Designing an antibody against a Nocardia carrier domain-containing protein

The target, a carrier domain-containing protein from Nocardia or one domain of it: MNRAEVVAEIFALIKRFLPEYEGGNDESISFTAAGVDSLTTVDLIVASESKFGVEIPDTELPKLTTVSDLADYVMQHESDESGAA

The starting binder, an antibody Fv: VH: EVQLVQSGAEVKKPGESLRISCKGSGYTFSRYFIEWVRQMPGKGLEWMGDIQPRFSIINYSPSFQGHVTISADKSISTAYLQWSSLKASDTAMYYCARRLTAGRGPFGYWGQGTLVTVSS VL: DIVMTQTPLSLPVTPGEPASISCKSSQSLFYGFFDKDLLTWYLQKPGQSPQLLIYWASNRASGVPDRFSGSGSGTDFTLKISRVEAEDVGVYYCQNGLRNPYTFGQGTKLEIK

This is the structural model for those sequences.
């Protein structure tokens, strides 16, 4: 998947969790500012790992505060697909 | 064969500190929330809070915020519930539970309970 | 807080007869990501820890006999036992699984009369 597709899929997940989501496609907004609470963030991260075939280490989780951060992580580790698979 | 084994019964006096434990086995401990549930003598179940060790997320029921501390040690697959100063009203059975699923989910596995008695 | 209200609070039943327990939540328990109502039922048998019976309103947990069934949506939920057996004695709790605090109902004590 290219980066634009990854971002679109993350927003699709957010909109499923939050049907009232009105933040558009601003990937730089924090999950907190977008109304995604900590439990929903857990659901989002777990769903993203499954959808994109990545595993996010505990040390990286605090750094992933925006859609952009999550997308960047996915792109960086999706390129290591043979090592992760 | 997921198992949650809790520490033994405690008899304490008001003002004393206490930490009780819940050790998980048969699964990857850090991937699942551990819940704490209080049952006062002759009463129903009350959710106290939980911890997701992987995400370092701790949530408290408003009724218990500031009264207890929830923590975990991933290296020994153990969650903790702690009081800095016990009250007689803390006399209860305390259960830990693990969610059935990694995210949002029902409490699928339960510890055997830890009876805490606080009396002068 | 989502208030969970169970009725009845005491349920004496003749063995072999059906039983029904109502649980009403003060707010919808629907969770769009799962497309499910996050209503959970537990049984606490005398002297035991609670055990999971039904989750997502209607899903039986592993090992739960098919005489137990859950139904309902939104704010109104029902647990049914088609034929009560002696081993079904205990206290039944419903629980909000949607949001903090994950409140329980008051419990329904099922007894053999």
């Amino acid at each position: 998947m290219n980066r634009a597709e990854v971002v679109a899929e993350i927003f699709a997940l957010i909109k499923r969790f939050l049907p009232e989501y009105e933040g558009g496609n601003d990937e730089s907004i924090s999950f907190t500012a977008a109304g995604v609470d900590s439990l929903t963030t857990v659901d989002l991260i777990v769903a993203s790992e499954s959808k994109f075939g990545v595993e996010i280490p505990d040390t990286e989780l605090p750094k992933l505060t925006t859609v952009s951060d999550l997308a960047d992580y996915v792109m960086q580790h999706e390129s290591d697909e043979s090592g992760a698979a | 064969e997921v198992q949650l084994v809790q520490s033994g019964a405690e008899v304490k006096k008001p003002g004393e500190s206490l930490r009780i434990s819940c050790k998980g086995s048969g699964y990857t401990f850090s991937r699942y929330f551990i819940e704490w549930v209080r049952q006062m003598p002759g009463k129903g179940l009350e959710w106290m809070g939980d911890i997701q060790p992987r995400f370092s997320i701790i949530n408290y029921s408003p009724s218990f915020q500031g009264h207890v501390t929830i923590s975990a040690d991933k290296s020994i697959s153990t969650a903790y519930l702690q009081w800095s100063s016990l009250k007689a009203s803390d006399t209860a059975m305390y259960y830990c539970a693990r969610r059935l699923t990694a995210g949002r989910g029902p409490f699928g596995y339960w510890g055997q309970g830890t009876l805490v008695t606080v009396s002068s | 807080d989502i208030v969970m209200t169970q009725t009845p609070l005491s349920l004496p039943v003749t063995p072999g007869e059906p039983a029904s327990i109502s649980c009403k939540s003060s707010q919808s328990l629907f969770y769009g990501f799962f497309d499910k109502d996050l209503l959970t039922w537990y049984l606490q048998k005398p002297g035991q820890s609670p055990q999971l019976l039904i989750y997502w309103a209607s899903n039986r947990a592993s090992g739960v006999p098919d005489r137990f069934s859950g139904s309902g949506s939104g704010t109104d939920f029902t647990l049914k036992i088609s034929r009560v057996e002696a081993e079904d004695v205990g206290v039944y709790y419903c629980q909000n699984g949607l949001r903090n605090p994950y409140t329980f109902g008051q419990g329904t004590k099922l007894e053999i009369k």

The site is mostly helical. Target Leu39, Val42, Ile45 and Leu61 form a hydrophobic patch, met by heavy-chain Phe33 and Phe55. The target's acidic Asp43, Glu49, Glu55 and Asp58 pair with basic heavy-chain residues, while light-chain CDR-L1 lies against target Arg16 and Phe17. Numbering is sequential along each chain, rather than by an antibody scheme.

All structures and outcomes here are computed, and none is confirmed by experiment. Each mutant is built on the best design so far, and its replacements carry forward only if it improves on that design.

The first mutant combines heavy-chain R99P and light-chain G32V, and the predicted outcome is no real change in binding. Proline gives up the arginine's glancing contact with target Leu39, while valine rests against target Arg16, which glycine hardly reaches. These changes may be minor, or they may cancel.

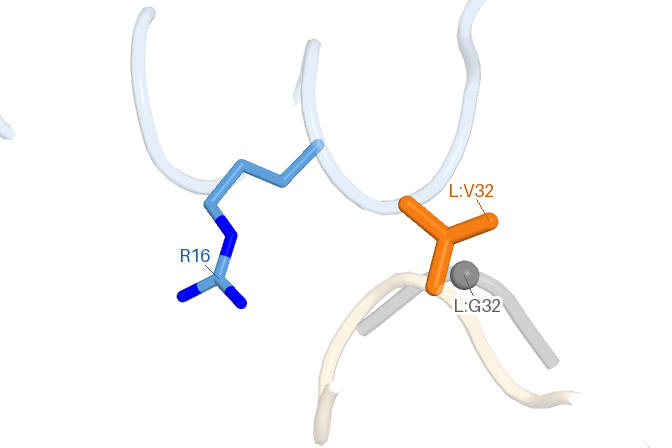
Light-chain G32V beside target Arg16, with the old residue in gray, the new one in orange and the target in blue. Each close-up shows one of several predicted models, with close polar atoms joined by dashes; the description keeps to bonds found in a majority of the models.

Heavy-chain F55Y and R104Y with light-chain F33V are expected to weaken binding. Beforehand, heavy-chain Phe55 covers target Val42, Ile45 and Leu61, heavy-chain Arg104 engages target Leu39, Thr40 and Asp43, and light-chain Phe33 lies on target Leu13, Arg16 and Phe17. The mutant cannot be placed reliably, so the responsible replacement is unknown.

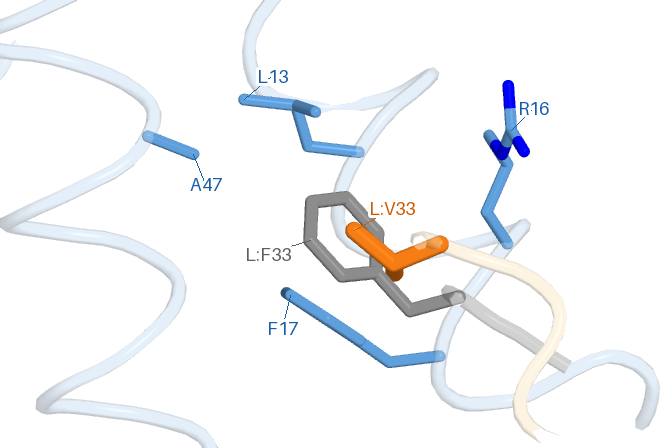
Light-chain F33V with target Leu13, Arg16, Phe17 and Ala47.

With heavy-chain F55L and R99N, the binder is predicted to hold the target about as tightly. Leucine keeps the contacts with target Val42 and Leu61 but lets go of Ile45, and asparagine makes no lasting contact. A smaller hydrophobic side chain seems adequate at heavy-chain position 55.

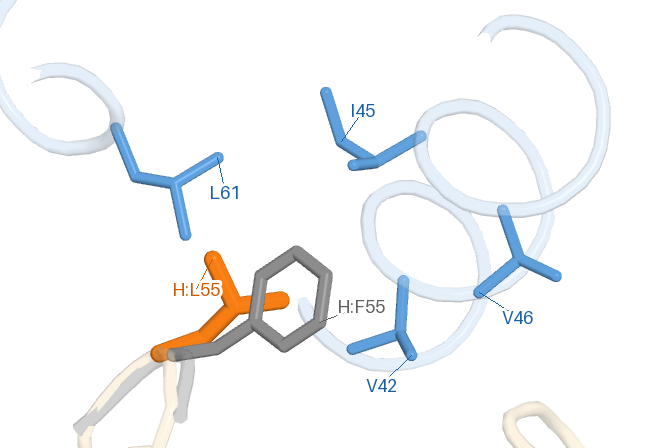
Heavy-chain F55L with target Val42, Ile45, Val46 and Leu61.

Relative to the best design so far, heavy-chain F55Y and I57M weaken the modelled association. Tyrosine brings a hydroxyl to a ring that faces hydrophobic residues, and flexible methionine replaces an isoleucine resting on target Ser38. Burying a hydroxyl without a partner could be costly, but there is no dependable structure to check this against.

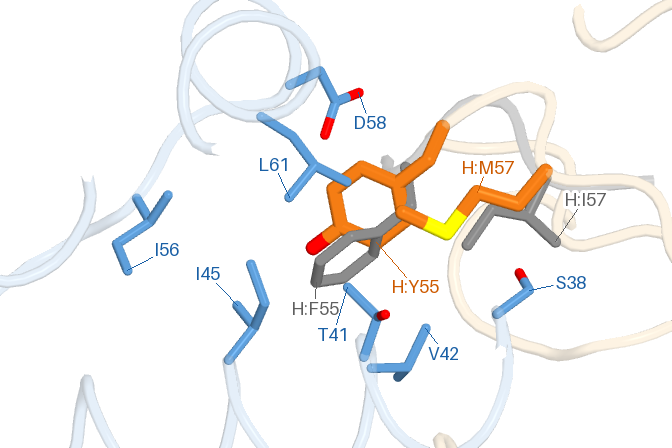
Heavy-chain F55Y and I57M with target residues including Ser38, Val42, Ile45 and Leu61.

Predicted affinity after heavy-chain F55M and light-chain F33L stands below that of the best design so far. The mutant removes aromatic rings from both the target's hydrophobic patch and the surface around target Phe17. Its placement is uncertain, so we cannot tell what the new side chains touch.

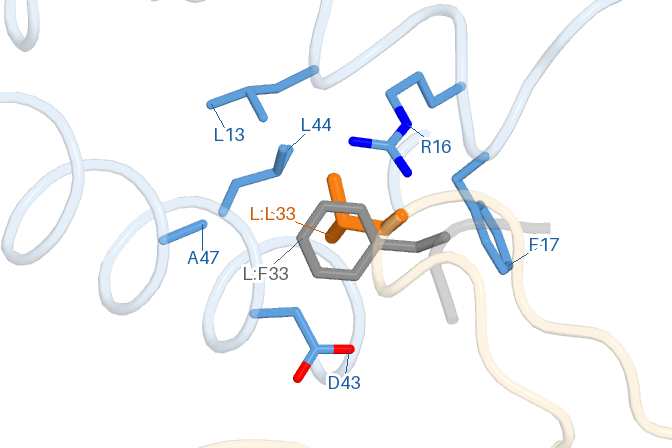
Light-chain F33L with target residues including Leu13, Arg16 and Phe17.

Heavy-chain I57F and light-chain F33G are estimated to boost binding greatly. Where isoleucine meets only target Ser38, phenylalanine also reaches Thr41 and Val42. Glycine gives up the light-chain ring's packing but keeps the backbone hydrogen bond to target Arg16. Elsewhere, heavy-chain Phe33 gains contact with target Ser38, and the salt bridge from heavy-chain Arg104 moves from target Asp43 to Asp37. Wider coverage of the helix, a less crowded light-chain loop, or both could explain the gain. Both replacements carry forward.

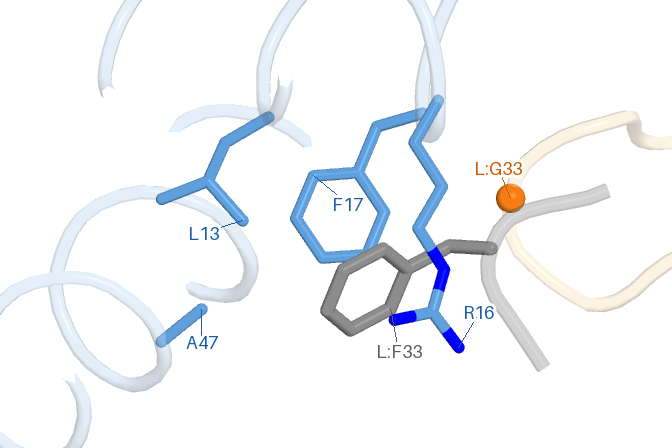
Light-chain F33G with target Leu13, Arg16, Phe17 and Ala47.

For heavy-chain N59L and G103M with light-chain Y31V, the predicted outcome is a large loss of binding. Leucine cannot make the asparagine's hydrogen bond to target Ser38, and valine replaces a ring that grazes target Phe17, Thr40 and Asp43. Heavy-chain Gly103 sits close to target Leu39, Val42 and Asp43, so methionine may lack room, although no reliable structure confirms this.

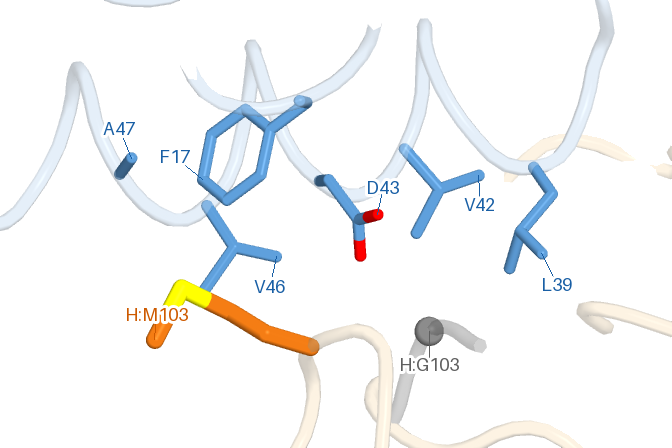
Heavy-chain G103M with target residues including Leu39, Val42 and Asp43.

Heavy-chain F55W and light-chain Y102G are expected to leave binding about unchanged. Tryptophan covers the same hydrophobic residues as phenylalanine, while glycine loses the tyrosine's contact with target Leu39. Heavy-chain Arg104 regains its salt bridge to target Asp43 as heavy-chain Arg54 loses its bridge to target Glu49, so gains and losses may balance.

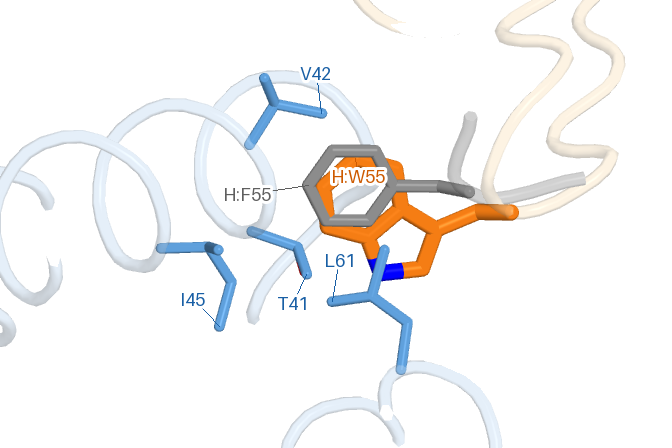
Heavy-chain F55W with target Thr41, Val42, Ile45 and Leu61.

With heavy-chain F33L and R104H, the binder is predicted to hold the target less tightly. Leucine keeps target Leu39 but no longer reaches Ser38 or Val42. Histidine hydrogen-bonds to target Asp43, yet lacks the arginine's salt bridge to Asp37 and hydrogen bond to Thr40. Either thinner packing or the lost charge could be responsible.

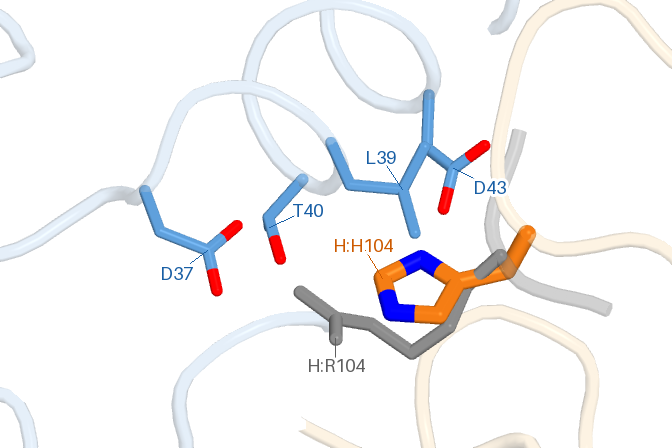
Heavy-chain R104H with target Asp37, Leu39, Thr40 and Asp43.

Relative to the best design so far, heavy-chain R99L with light-chain G32Q and Y102I strengthens the modelled association. Leucine and isoleucine both give up contact with target Leu39. Glutamine, however, hydrogen-bonds to the backbone of target Lys15 and Arg16 and lies against Pro19. An amide suits the exposed backbone near a helix end, making it a plausible contributor. Heavy-chain Ser30 also gains a hydrogen bond to target Asp58, and heavy-chain Arg104 a salt bridge to target Asp43. All three replacements carry forward.

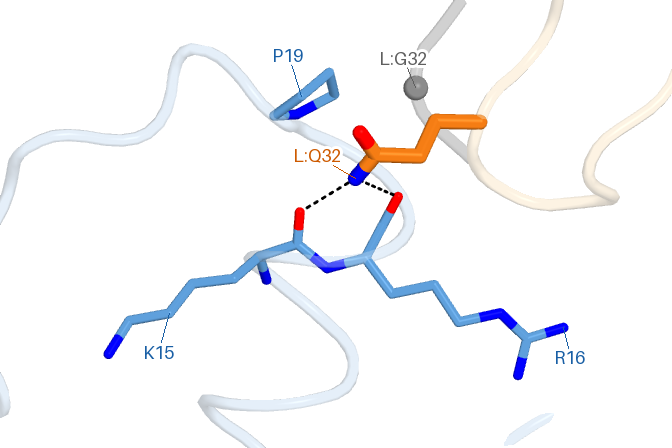
Light-chain G32Q with target Lys15, Arg16 and Pro19.

Predicted affinity after heavy-chain R54Y and F57M stands far below that of the best design so far. Arginine forms salt bridges with target Glu49 and Asp58, whereas tyrosine hydrogen-bonds to Asp58 but offers no charge. Methionine retains target Ser38 while losing Thr41 and Val42. The mutant probably suffers from poorer charge matching, reduced packing, or both.

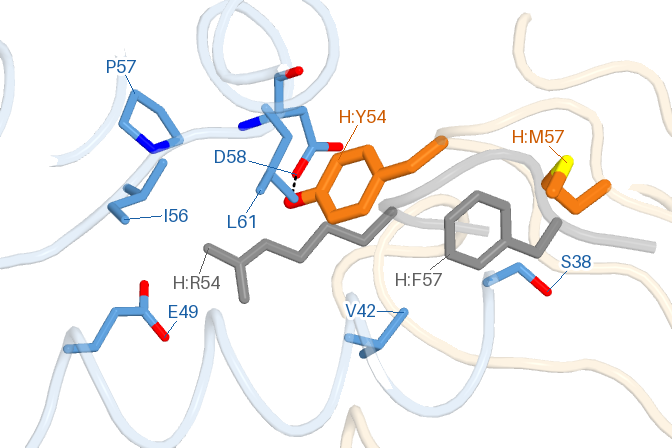
Heavy-chain R54Y and F57M with target residues including Ser38, Val42, Glu49 and Asp58.

Heavy-chain S30L and light-chain G33D are estimated to diminish binding greatly. Leucine lacks the hydroxyl that serine offers target Asp58, and aspartate adds bulk and charge where the light-chain backbone bonds to target Arg16. No trustworthy complex emerges, so the cause remains open.

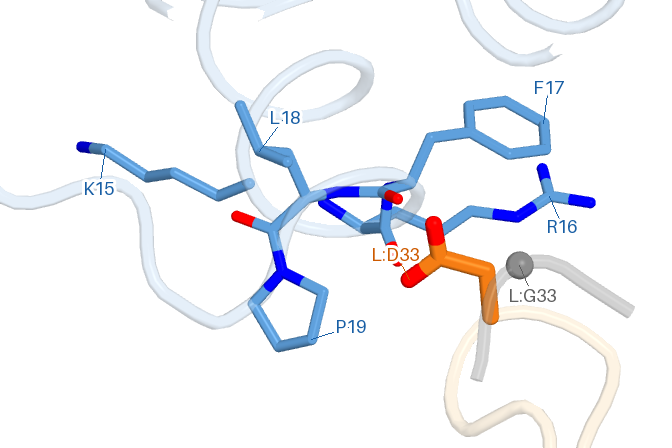
Light-chain G33D, laid onto the earlier design's pose, with target Lys15 through Pro19.

For heavy-chain R104Y and light-chain G33L, the predicted outcome is a large loss of binding. Tyrosine cannot reproduce the salt bridge to target Asp43, and leucine puts a side chain back beside target Arg16. Lost charge and crowding are both plausible, though the mutant's position on the target is unresolved.

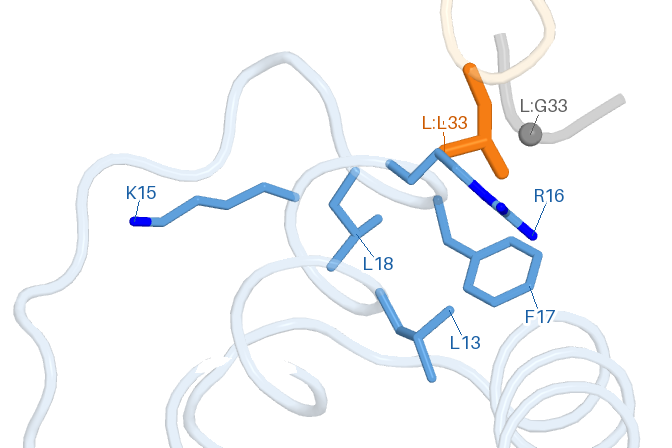
Light-chain G33L with target residues including Leu13, Arg16 and Phe17.

Heavy-chain S30K, R54F and R104N are expected to weaken binding greatly. Lysine makes a salt bridge to target Asp58, but phenylalanine trades the arginine's bridges for packing against target Asp58, Leu61 and Pro62. Asparagine keeps the backbone hydrogen bond to target Asp43 without the salt bridge. The added lysine apparently cannot make up for the missing arginines.

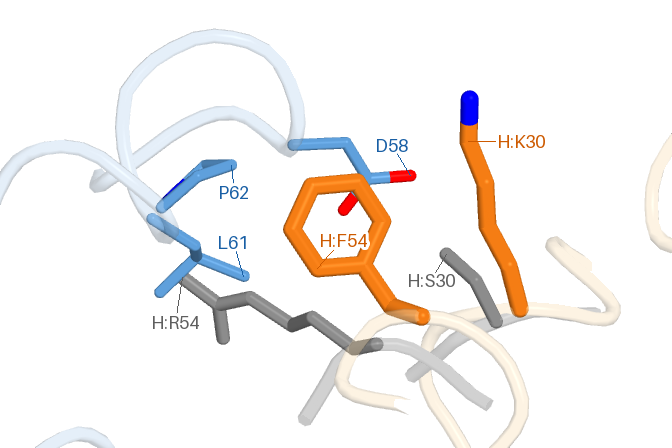
Heavy-chain R54F and S30K with target Asp58, Leu61 and Pro62, the old binder laid onto the new pose.

With heavy-chain F55Y and light-chain Y31N, the binder is predicted to hold the target less tightly. The new tyrosine preserves most of the hydrophobic packing. Asparagine bonds to the backbone of target Phe17 but abandons Asp43, and light-chain Gln32 and Gly33 lose their hydrogen bonds to target Arg16. This suggests a disturbed light-chain loop, although every mutant containing heavy-chain F55Y has fared worse.

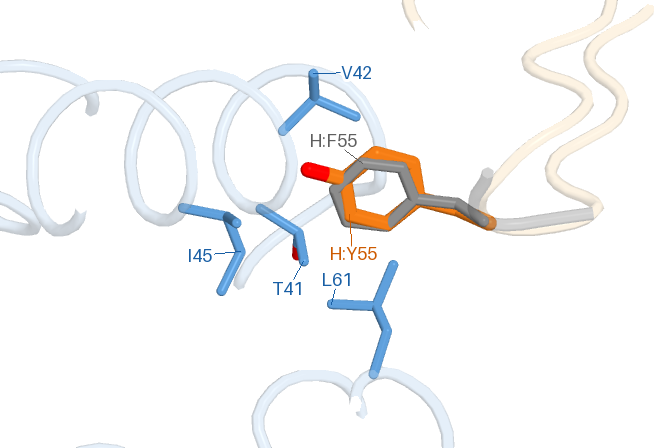
Heavy-chain F55Y with target Thr41, Val42, Ile45 and Leu61.

Relative to the best design so far, heavy-chain N59L and light-chain N100F do not appreciably alter the modelled association. Neither new side chain stays in contact with the target. The lost hydrogen bond to target Ser38 thus looks dispensable, which hints that the earlier loss involving heavy-chain N59L owes more to its companions.

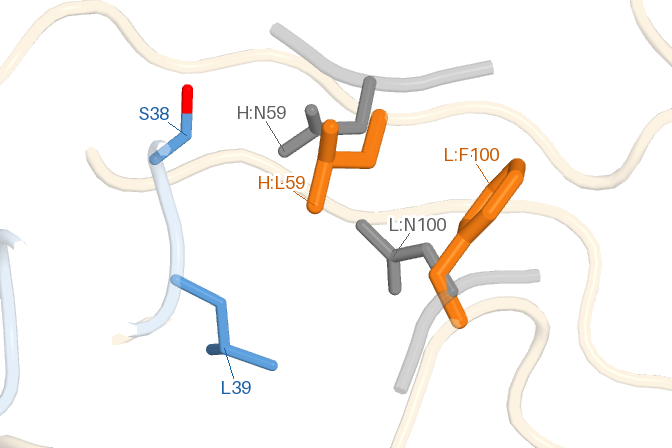
Light-chain N100F and heavy-chain N59L with target Ser38 and Leu39.

Predicted affinity after heavy-chain F57L and light-chain I102Y stands above that of the best design so far. Leucine keeps target Ser38 but loses Thr41 and Val42, and the restored tyrosine only brushes target Leu39. Heavy-chain Arg54 also loses its salt bridge to target Asp58. The contacts do not explain this gain. Both replacements are kept.

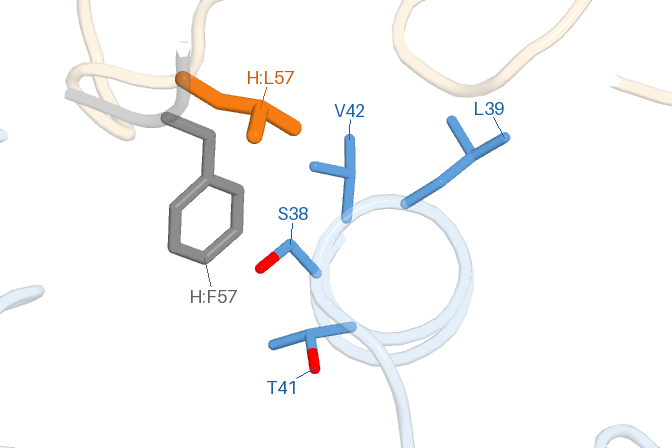
Heavy-chain F57L with target Ser38, Leu39, Thr41 and Val42.

This mutant is the best overall, with a confidently modelled interface and far better predicted binding than the start. It differs from the starting design by heavy-chain I57L and R99L and light-chain G32Q and F33G.

Its sequence is: VH: EVQLVQSGAEVKKPGESLRISCKGSGYTFSRYFIEWVRQMPGKGLEWMGDIQPRFSLINYSPSFQGHVTISADKSISTAYLQWSSLKASDTAMYYCARLLTAGRGPFGYWGQGTLVTVSS VL: DIVMTQTPLSLPVTPGEPASISCKSSQSLFYQGFDKDLLTWYLQKPGQSPQLLIYWASNRASGVPDRFSGSGSGTDFTLKISRVEAEDVGVYYCQNGLRNPYTFGQGTKLEIK

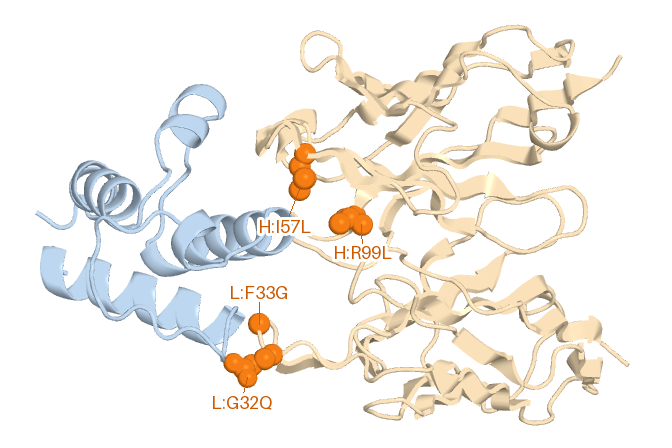
The whole final complex, with the target in pale blue, the binder in pale orange and the side chains that differ from the start as orange spheres.

What does this target want? Because replacements always come in groups here, lessons about single positions are inferences. The predictions favor hydrophobic packing bordered by positive charge. Heavy-chain Phe33 covers target Leu39 and Val42, and heavy-chain Phe55 covers target Val42, Ile45 and Leu61, with leucine or tryptophan tolerated at 55. Heavy-chain position 57 does well with leucine or phenylalanine against target Ser38. Heavy-chain Arg54 and Arg104 pair with target Glu49 and Asp43 respectively, and every mutant lacking either arginine fares worse.

On the light chain, the predictions favor Tyr31 against target Phe17 and Asp43, Gln32 to hydrogen-bond with the target backbone, and Gly33 beside target Arg16. Heavy-chain positions 59 and 99 and light-chain positions 100 and 102 appear more forgiving. The predictions argue against removing those arginines, shrinking heavy-chain Phe33 or light-chain Tyr31, adding bulk at heavy-chain Gly103 or light-chain Gly33, and placing tyrosine at heavy-chain position 55 or methionine at 55 or 57.